Target sequence, a bacterial DUF6671 family protein (possibly a single domain of it): RLALRSTGLGLAVASEGSFGPHPMAPMLSAGDEILAFLDTTRDLCIVERRLGLTNFAHTTARHIDETTEAFLGRTGFGDHAMIVRPHTPIDPQDPGPISKGIRTRVELAAAIDECAVRSADGLARLETDMRAHLNPTRMREIGLLADRLTHRLATLCPACGTPGYGQVDREPGLPCDSCSEPTSLTLAVIHGCPRCPHRSRHPRDDGRVSTDPTFCDGCNP

Starting design, an 86-residue minibinder: NDDDDDEFKLFSNGGFHLLLLVLSEDSDEGVVILISTDEDEDEEEIEESLKEIEEELREEYGIDDIEVERYEYAGGSLFYLTLRKK

Predicted starting complex, target first:
Amino acid sequence: RLALRSTGLGLAVASEGSFGPHPMAPMLSAGDEILAFLDTTRDLCIVERRLGLTNFAHTTARHIDETTEAFLGRTGFGDHAMIVRPHTPIDPQDPGPISKGIRTRVELAAAIDECAVRSADGLARLETDMRAHLNPTRMREIGLLADRLTHRLATLCPACGTPGYGQVDREPGLPCDSCSEPTSLTLAVIHGCPRCPHRSRHPRDDGRVSTDPTFCDGCNP
Amino acid sequence: NDDDDDEFKLFSNGGFHLLLLVLSEDSDEGVVILISTDEDEDEEEIEESLKEIEEELREEYGIDDIEVERYEYAGGSLFYLTLRKK
């Protein structure tokens, strides 16, 4: 959900996240994070966006068993919170209790028991809590966007002097070490201005000029 | 997905805008972005206001360590604070 906050001084910020299967590796969970800055005095809008891996996941349970333990392990339960609700509410107009922000096994077991008995199929639904203050993985992603936004705000376009010059796109094609074929990984980053069409091409921040065959479609089909 | 629970907070104080406050209850890290847009504010007033904000962060949120980076935005001051608990 995108929420704009105005200060009365013409500045606003908005943040939004959405979660689901990774578009290029559907077995992985991904988060699409957006951080937008608006300056109405200068008529500027700067948008930072990042697709990253997350712990977004869900499962069902009657009690904490071996399958549930594996789920808790791979989602980082403890440092990351859980939401518990009845999987199939008995009364659709009364969906039953929803326990959010659960971080301990004692609370989790109690919430599962409470929600399972209120579910028509006898199961509780467990979901990762994706609210950033209860999800360090998501918080880290938002922090990366805040860092990018800060550096863009501080950087002037070399052509027109407008604040907000920074990465707006990526050029794919980082070559494979082994066969030299282009991969889907980033070859170069494109910097751009929020107002004018000026752009510049820059090498990767990590200095890499190639990738190993793990990421090559030809070498690792 | 409805993820509207307070990933950030925004308010004005003393010529600063607090654009973004991101704190995790499960993590020892947080971020604050501050912008001063008051053209009349001098450097001493900016420093005093920043110190007051840092003290508030330590007292209200239990922050142990604050790293401050300073930049310029549109002729005003832009501060990026990295917060750590414990």
């Amino acid at each position: 959900r995108l929420a704009l906050r105005s200060t009365g001084l013409g500045l606003a910020v908005a943040s939004e996240g959405s979660f689901g299967p990774h578009p290029m590796a559907p077995m992985l969970s991904a988060g699409d994070e957006i951080l937008a800055f608006l300056d109405t005095t200068r008529d500027l809008c700067i948008v930072e966006r990042r697709l990253g891996l997350t712990n977004f996941a869900h499962t069902t349970a009657r009690h904490i068993d071996e399958t549930t333990e594996a789920f808790l392990g791979r989602t980082g339960f403890g440092d990351h919170a859980m939401i518990v609700r009845p999987h199939t509410p008995i009364d659709p107009q009364d969906p039953g209790p929803i326990s959010k922000g659960i971080r301990t096994r004692v609370e989790l077991a109690a919430a599962i028991d409470e929600c399972a008995v209120r579910s028509a199929d006898g199961l509780a639904r467990l979901e990762t809590d994706m609210r950033a203050h209860l999800n360090p993985t998501r918080m880290r992603e938002i922090g990366l966007l805040a860092d990018r936004l800060t550096h863009r705000l501080a950087t002037l376009c070399p052509a027109c002097g407008t604040p907000g010059y920074g990465q707006v796109d990526r050029e794919p094609g980082l070559p494979c070490d082994s066969c030299s074929e282009p991969t889907s990984l980033t070859l170069a980053v494109i910097h751009g201005c929020p107002r004018c069409p000026h752009r510049s091409r820059h090498p990767r921040d990590d200095g890499r000029v190639s990738t190993d065959p793990t990421f090559c479609d030809g070498c690792n089909p | 997905n409805d993820d509207d629970d307070d990933e950030f907070k925004l308010f004005s104080n003393g010529g600063f805008h607090l654009l973004l406050l991101v704190l995790s209850e499960d993590s020892d890290e947080g971020v604050v972005i501050l912008i001063s847009t008051d053209e009349d504010e001098d450097e001493e007033e900016i420093e005093e206001s920043l110190k007051e904000i840092e003290e508030e962060l330590r007292e209200e949120y239990g922050i142990d360590d604050i790293e401050v980076e300073r930049y310029e935005y549109a002729g005003g001051s832009l501060f990026y604070l990295t917060l750590r608990k414990k």

The site combined a hydrophobic patch on the target's strands (L11, V13, L35, F37) with a helical face running from M139 to A154. Charged target residues, including D39, R42 and R103, lay around it. The starting binder met this surface mainly through its own strands, with some contacts from its first helix and loops. All structures and binding effects described here were computed, and none of the binders was made or tested.

Each trial was compared with the working design, the best found up to that point. Mutations refer to the binder.

Trial 1 introduced Y73I in the third strand. The tyrosine had packed against target F37, L153 and P163 and formed a hydrogen bond with D39. The predicted effect on affinity was strongly detrimental, and the mutation was dropped. The variant could not be placed on the target with confidence, so its contacts were unknown. Isoleucine is hydrophobic but lacks the flat ring and the hydroxyl, and it probably could not serve both the nonpolar residues and the aspartate.

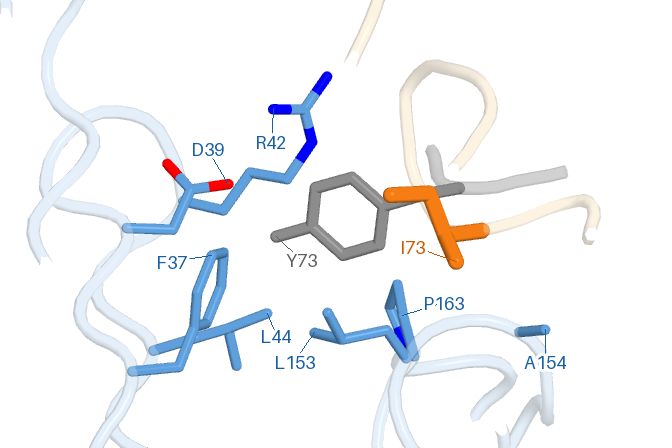
Y73I near target F37, D39, L153 and P163, with the designs superimposed and the old side chain in gray, the new one in orange and target residues in blue. Each close-up shows one of several predicted models, with close polar atoms joined by dashes; the text follows the consensus of the predictions, so the two can differ.

Trial 2 made the mutation S27H in a loop, where the serine had no stable contact with the target. The sequence containing S27H was predicted to bind more tightly and became the working design. The histidine made no stable contact either, but the binder shifted. Binder E25 now touched target L134, and binder L78 reached L153. Contacts from binder F8 to target S15 and from binder L10 to R5 were lost, as was the hydrogen bond from binder S24 to the H133 backbone. The benefit was presumably indirect, perhaps through the shape of the loop.

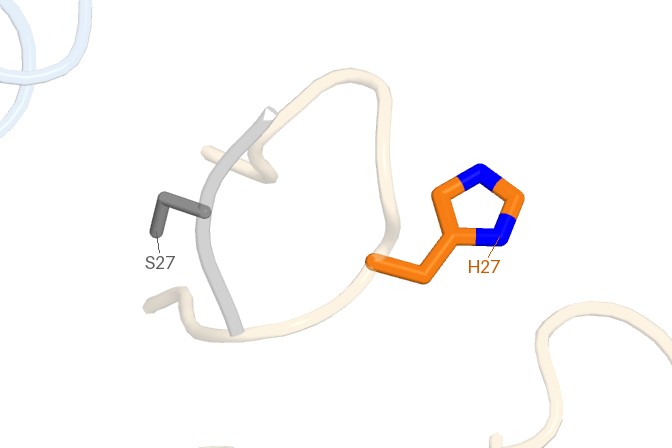
S27H with the designs superimposed and no target residue close enough to be shown.

Trial 3 tested L20F in the first strand, replacing a leucine that did not consistently reach the target. With L20F, the binder was expected to bind more loosely, and the change was not kept. The phenylalanine did reach target V13, L35, I142 and A146. However, the pose moved, binder I35 lost target F37, and binder E69 came near the like-charged D147, although binder Y80 gained a hydrogen bond to the G143 backbone. The cost of accommodating the ring may have outweighed the added packing in this design.

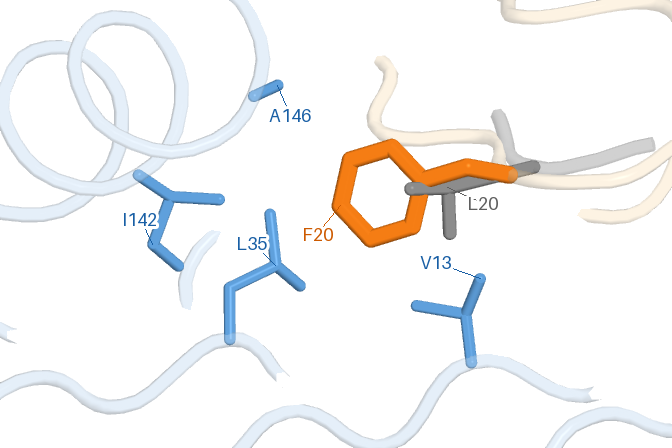
L20F with target V13, L35, I142 and A146.

Trial 4 introduced G30E in the second strand, at a glycine with no persistent target contact. The computed effect on affinity was highly unfavorable, and glycine was retained. The glutamate also found no steady partner. Binder E25, L78 and Y80 lost their respective contacts with target L134, L153 and A146, while binder D5 formed a salt bridge with R5 and binder F8 regained S15. One possible explanation was that the binder needed glycine's small size or backbone freedom here.

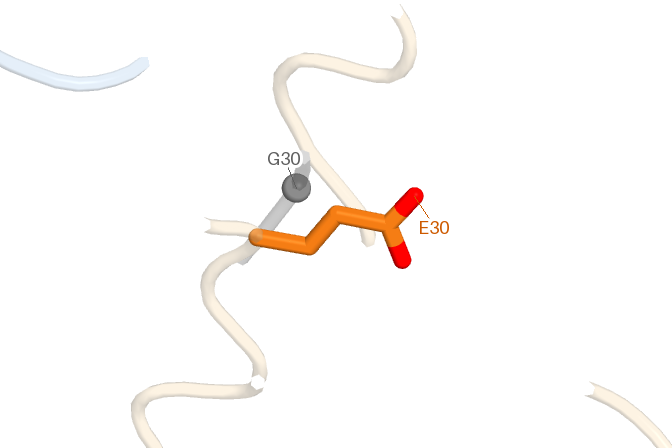
G30E, with no target residue near enough to be drawn.

Trial 5 combined D4I in the first helix with L78R in the fourth strand. D4 had touched target R131, and L78 had rested on T150 and L153. The sequence containing both mutations was predicted to bind much more loosely and was discarded. No reliable bound arrangement emerged. Placing a charged arginine against a largely nonpolar part of the helix was a plausible cause, but so was removing an acid near R131, and neither mutation was tried alone.

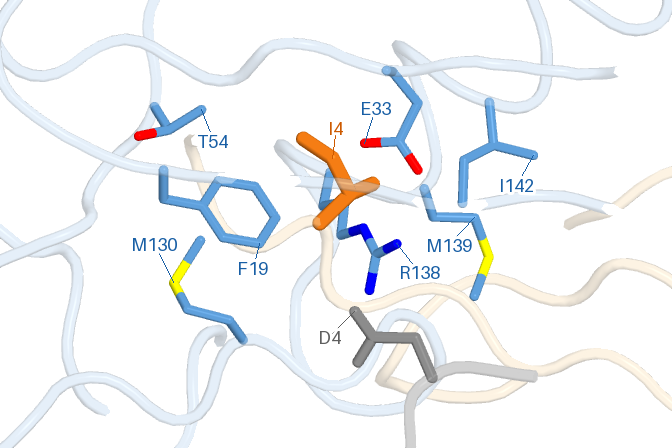
D4I with the designs superimposed, showing target residues including M130, R138, M139 and I142.

Trial 6 made the mutation E69Q in the third strand, where the glutamate had no regular contact with the target. For E69Q, the prediction was weaker binding, so the working design stood. The glutamine only grazed target D147 and H151. The binder shifted, gaining contacts from its L19 to target L11 and from its Y80 to the G143 backbone, while its I35 lost F37. Removing a negative charge near an aspartate might have been expected to help, and the contacts did not clearly explain why it did not.

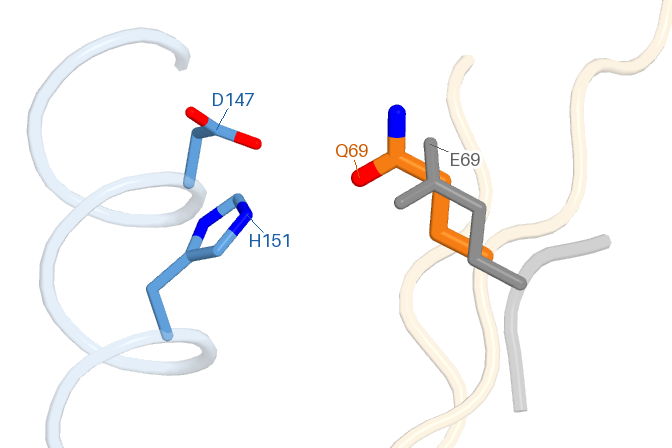
E69Q with target D147 and H151.

Trial 7 paired G76H with Y80L, both in the fourth strand. G76 had made no stable contact, whereas Y80 had lain against target A146, D147 and T150. The predicted effect on affinity was beneficial, and both mutations joined S27H in the working design. H76 packed against target L9, and L80 kept A146 and D147 but gave up T150. In the shifted pose, binder L19 reached target L11, binder L20 reached L35 and binder I33 reached T150, while binder I35 lost F37. The histidine may have added useful surface, and the smaller leucine may have let neighboring side chains settle closer, but their contributions could not be separated.

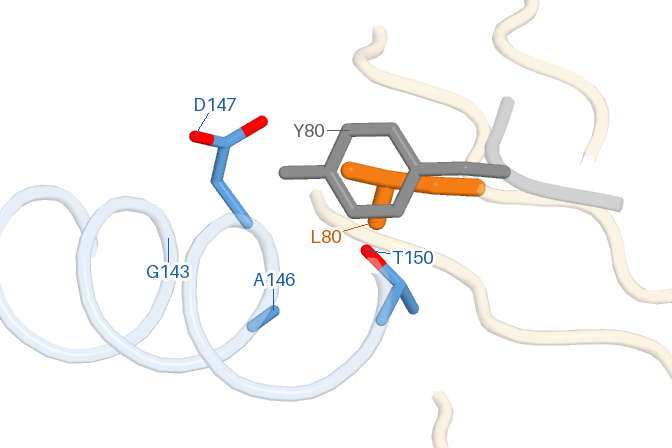
Y80L with target G143, A146, D147 and T150.

Trial 8 tested Y71Q in the third strand. The tyrosine had contacted target T150, H151 and A154, including a hydrogen bond with H151. The sequence containing Y71Q was predicted to bind about as tightly as the working design and was not adopted. Glutamine preserved the same contacts and the hydrogen bond, and binder V31 newly touched target G143. A long side chain with a polar tip appeared to be sufficient here, even without a ring.

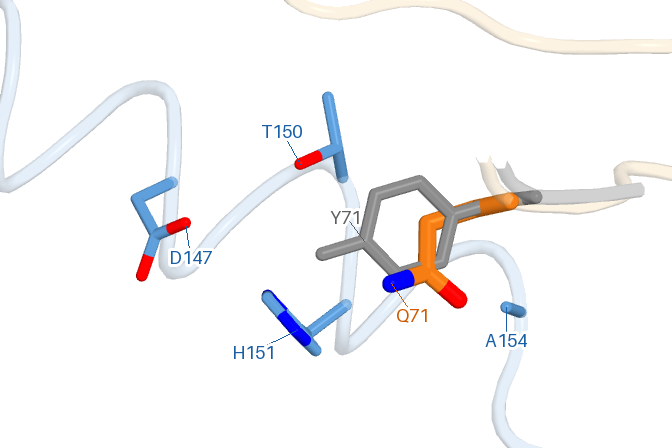
Y71Q with target D147, T150, H151 and A154.

Trial 9 combined G15P in a loop with L34M in the second strand. Neither original residue had a lasting contact with the target. With this pair, expected binding was much like that of the working design, which was retained. The proline and methionine likewise made no steady contact, which probably explained why the pair mattered so little.

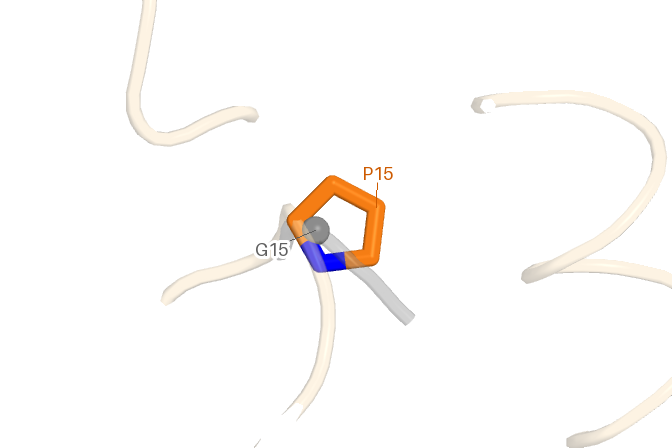
G15P, with no target residue within drawing range.

Trial 10 introduced E69K. In the current working design, the glutamate sat close to target D147, an acid beside an acid. Essentially no effect on affinity was predicted, and the mutation was not carried forward. The lysine replaced that like-charge pairing with a salt bridge to D147. Salt bridges exposed to water often yield little net energy, which may have been the case here.

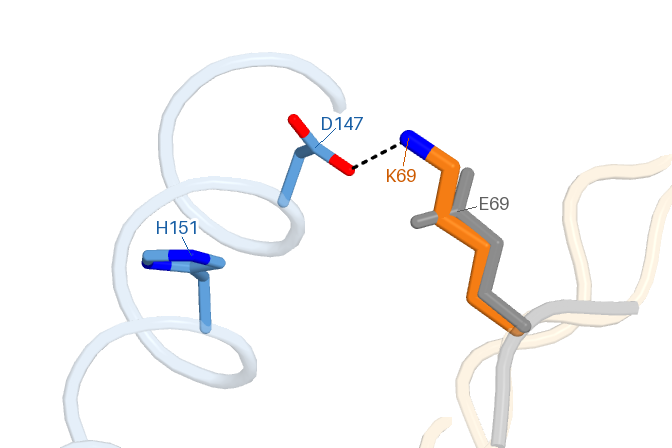
E69K with target D147 and H151.

Trial 11 returned to L20F, now in a design where the leucine packed against target V13 and L35. The sequence containing L20F was computed to bind with roughly unchanged strength, and leucine was kept. The phenylalanine held both contacts and added target S15 and I142, without the shift seen in trial 3. The ring seemed easier to accommodate in this background, but in neither trial did its extra contacts improve predicted binding.

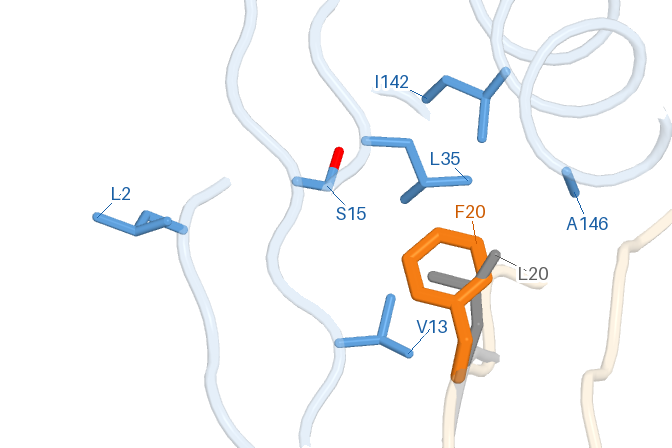
L20F with target residues including V13, S15, L35 and I142.

Trial 12 applied G30E to the current working design, in which the glycine lightly brushed target M139. With G30E, the binder was predicted to bind far more weakly, and the mutation was rejected. The glutamate made only the same marginal contact. The pose moved, separating binder L19 from target L11, binder L20 from V13 and binder I33 from T150. As in trial 4, the losses lay away from the mutation, consistent with an indirect effect on the binder's shape or seating.

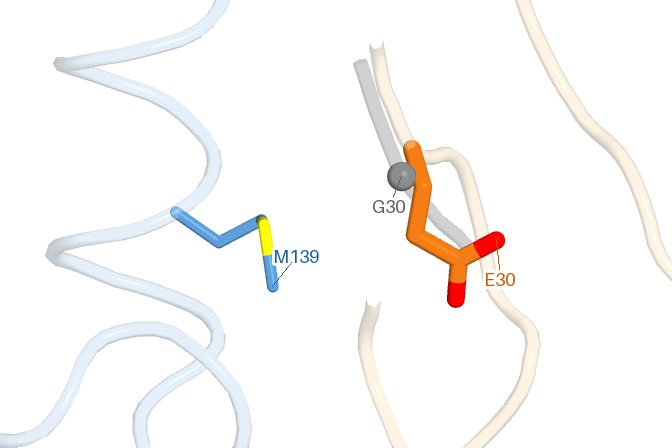
G30E with target M139.

Trial 13 combined G30E with E69K, changing the glycine at the fringe of target M139 and the glutamate near D147. The modelled effect on affinity was severely detrimental, and neither mutation was kept. K69 again formed its salt bridge with D147, and E30 hardly reached M139. Binder E25 lost both its backbone hydrogen bond with target H133 and its contact with L134. Given the single mutations in trials 10 and 12, G30E was the likely cause.

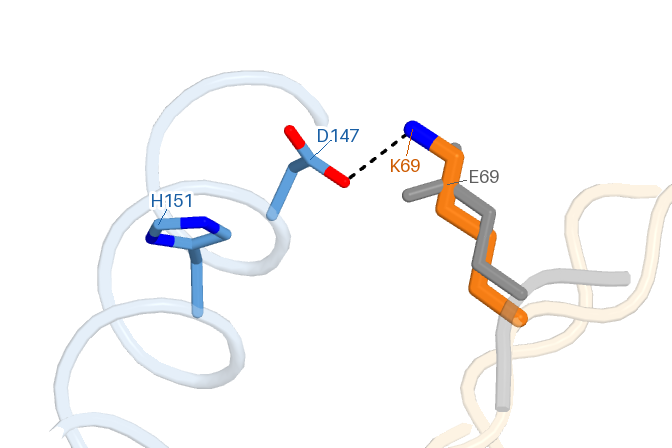
E69K in the double mutant, with target D147 and H151.

Trial 14 tested H17E in the first strand, where the histidine lay against target T7 and L9. The sequence containing H17E was expected to bind about as well as the working design, which stayed in place. The glutamate kept T7 but not L9. The histidine's contact with L9 therefore seemed to contribute little, possibly because binder H76 also covered that residue.

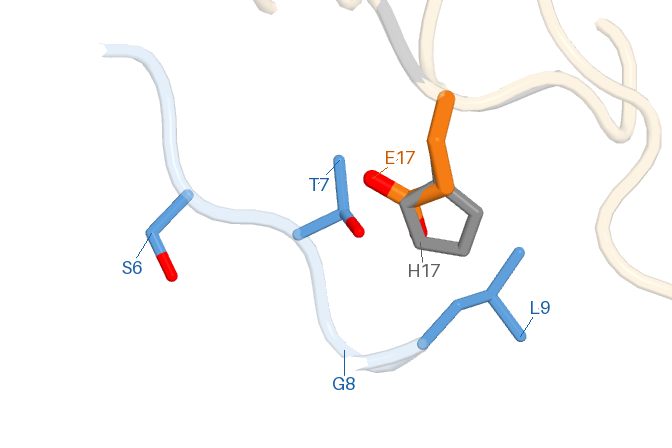
H17E with target S6, T7, G8 and L9.

Trial 15 introduced Y73R. The tyrosine still packed among target F37, D39, L153 and P163 and was hydrogen-bonded to D39. For Y73R, the prediction was much looser binding, and tyrosine was retained. The variant had no dependable position on the target. Arginine could in principle pair with D39, but it would also bring a charge among nonpolar residues and near target R42. Together with trial 1, this suggested that neither hydrophobicity nor a polar partner for D39 was enough alone.

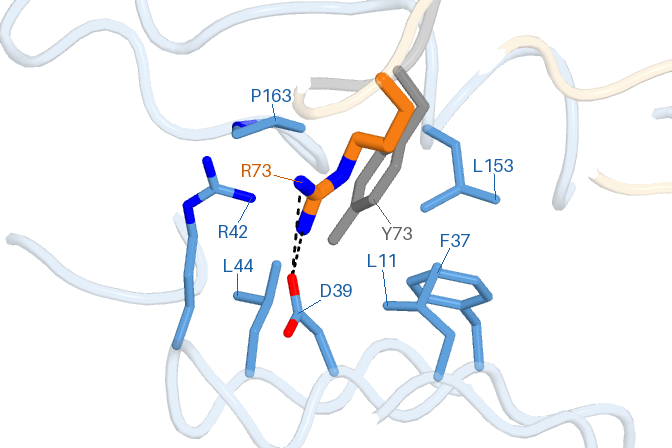
Y73R with the designs superimposed, showing target residues including F37, D39, R42, L153 and P163.

Trial 16 paired L20F with G30E, replacing the leucine on target V13 and L35 and the glycine that skimmed M139. The predicted effect on affinity was a large loss, and the pair was dropped. F20 contacted V13, S15, L35 and I142 as in trial 11, while E30 had no stable contact. These contacts did not account for the loss, but the single mutations again implicated G30E.

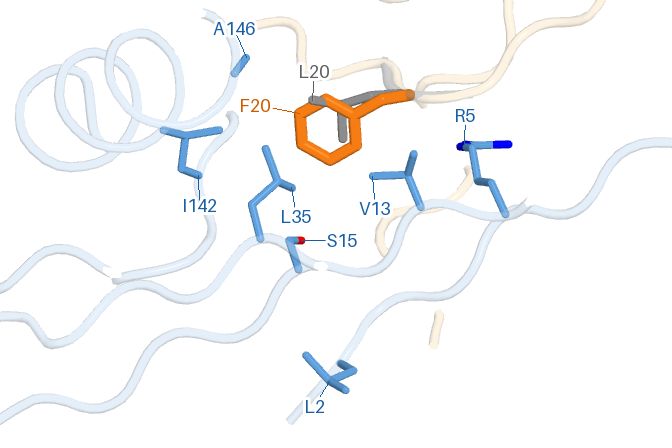
L20F in the double mutant, with target residues including V13, S15, L35 and I142.

Trial 17 made the mutation I35W in the second strand, where the isoleucine packed against target L11. The sequence containing I35W was predicted to bind less tightly and was set aside. The tryptophan touched both L9 and L11, and binder V31 gained target G143, but binder H76 lost L9. The bulky ring probably crowded the histidine out of a contact it already made.

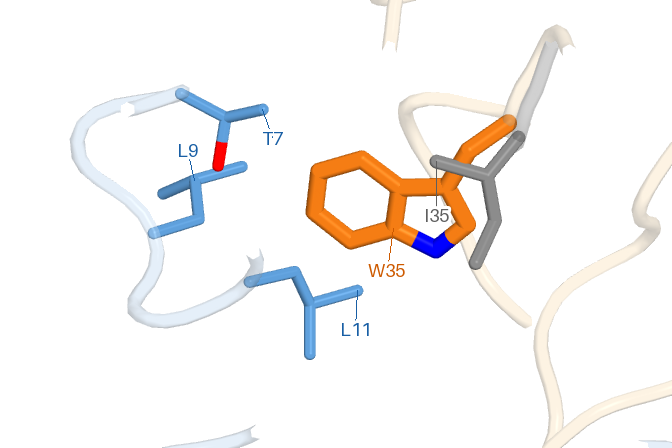
I35W with target T7, L9 and L11.

The best design overall came from trial 7 and carried S27H, G76H and Y80L. It was predicted to bind far better than the starting design, and its interface was modelled with confidence.

Final sequence: NDDDDDEFKLFSNGGFHLLLLVLSEDHDEGVVILISTDEDEDEEEIEESLKEIEEELREEYGIDDIEVERYEYAGHSLFLLTLRKK

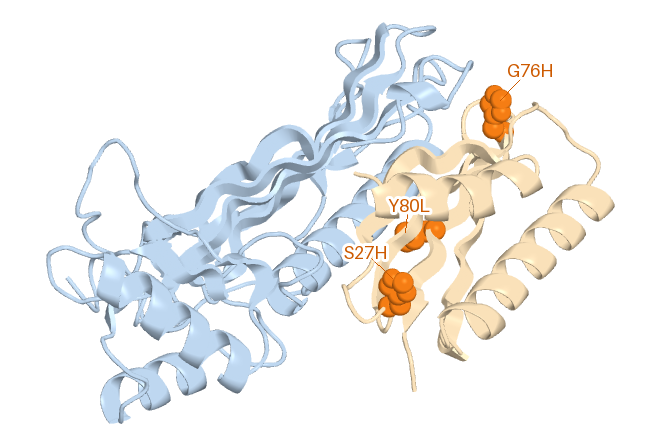
The final complex, with the target in pale blue, the binder in pale orange and the side chains that differ from the start as orange spheres.

The predictions favored a binder that laid moderately sized hydrophobic side chains across the target's strands and helix. Binder L19, L20 and I35 covered target L11, V13 and L35, while binder V22, I33, L78 and L80 followed the helix from M139 to L153. Tyrosine was the favored residue at binder position 73, apparently because it combined a ring for target F37, L153 and P163 with a hydroxyl for D39. Position 71 accepted either tyrosine or glutamine as a hydrogen-bonding partner for target H151, and position 17 tolerated histidine or glutamate.

At the margins, the favored design joined binder E25 to the target H133 backbone and paired binder D26 and E29 with target R103 and R140, though none of these was mutated. Histidine at 27 helped without steadily touching the target, and H76 and L80 were supported only as a pair.

The predictions argued most strongly against isoleucine or arginine at 73, glutamate in place of G30, and the combination of D4I and L78R. Tryptophan at 35 and glutamine at 69 were also disfavored. Neither a larger ring at 20 nor a salt bridge from 69 improved predicted binding, so added contacts alone were a poor guide to a better design.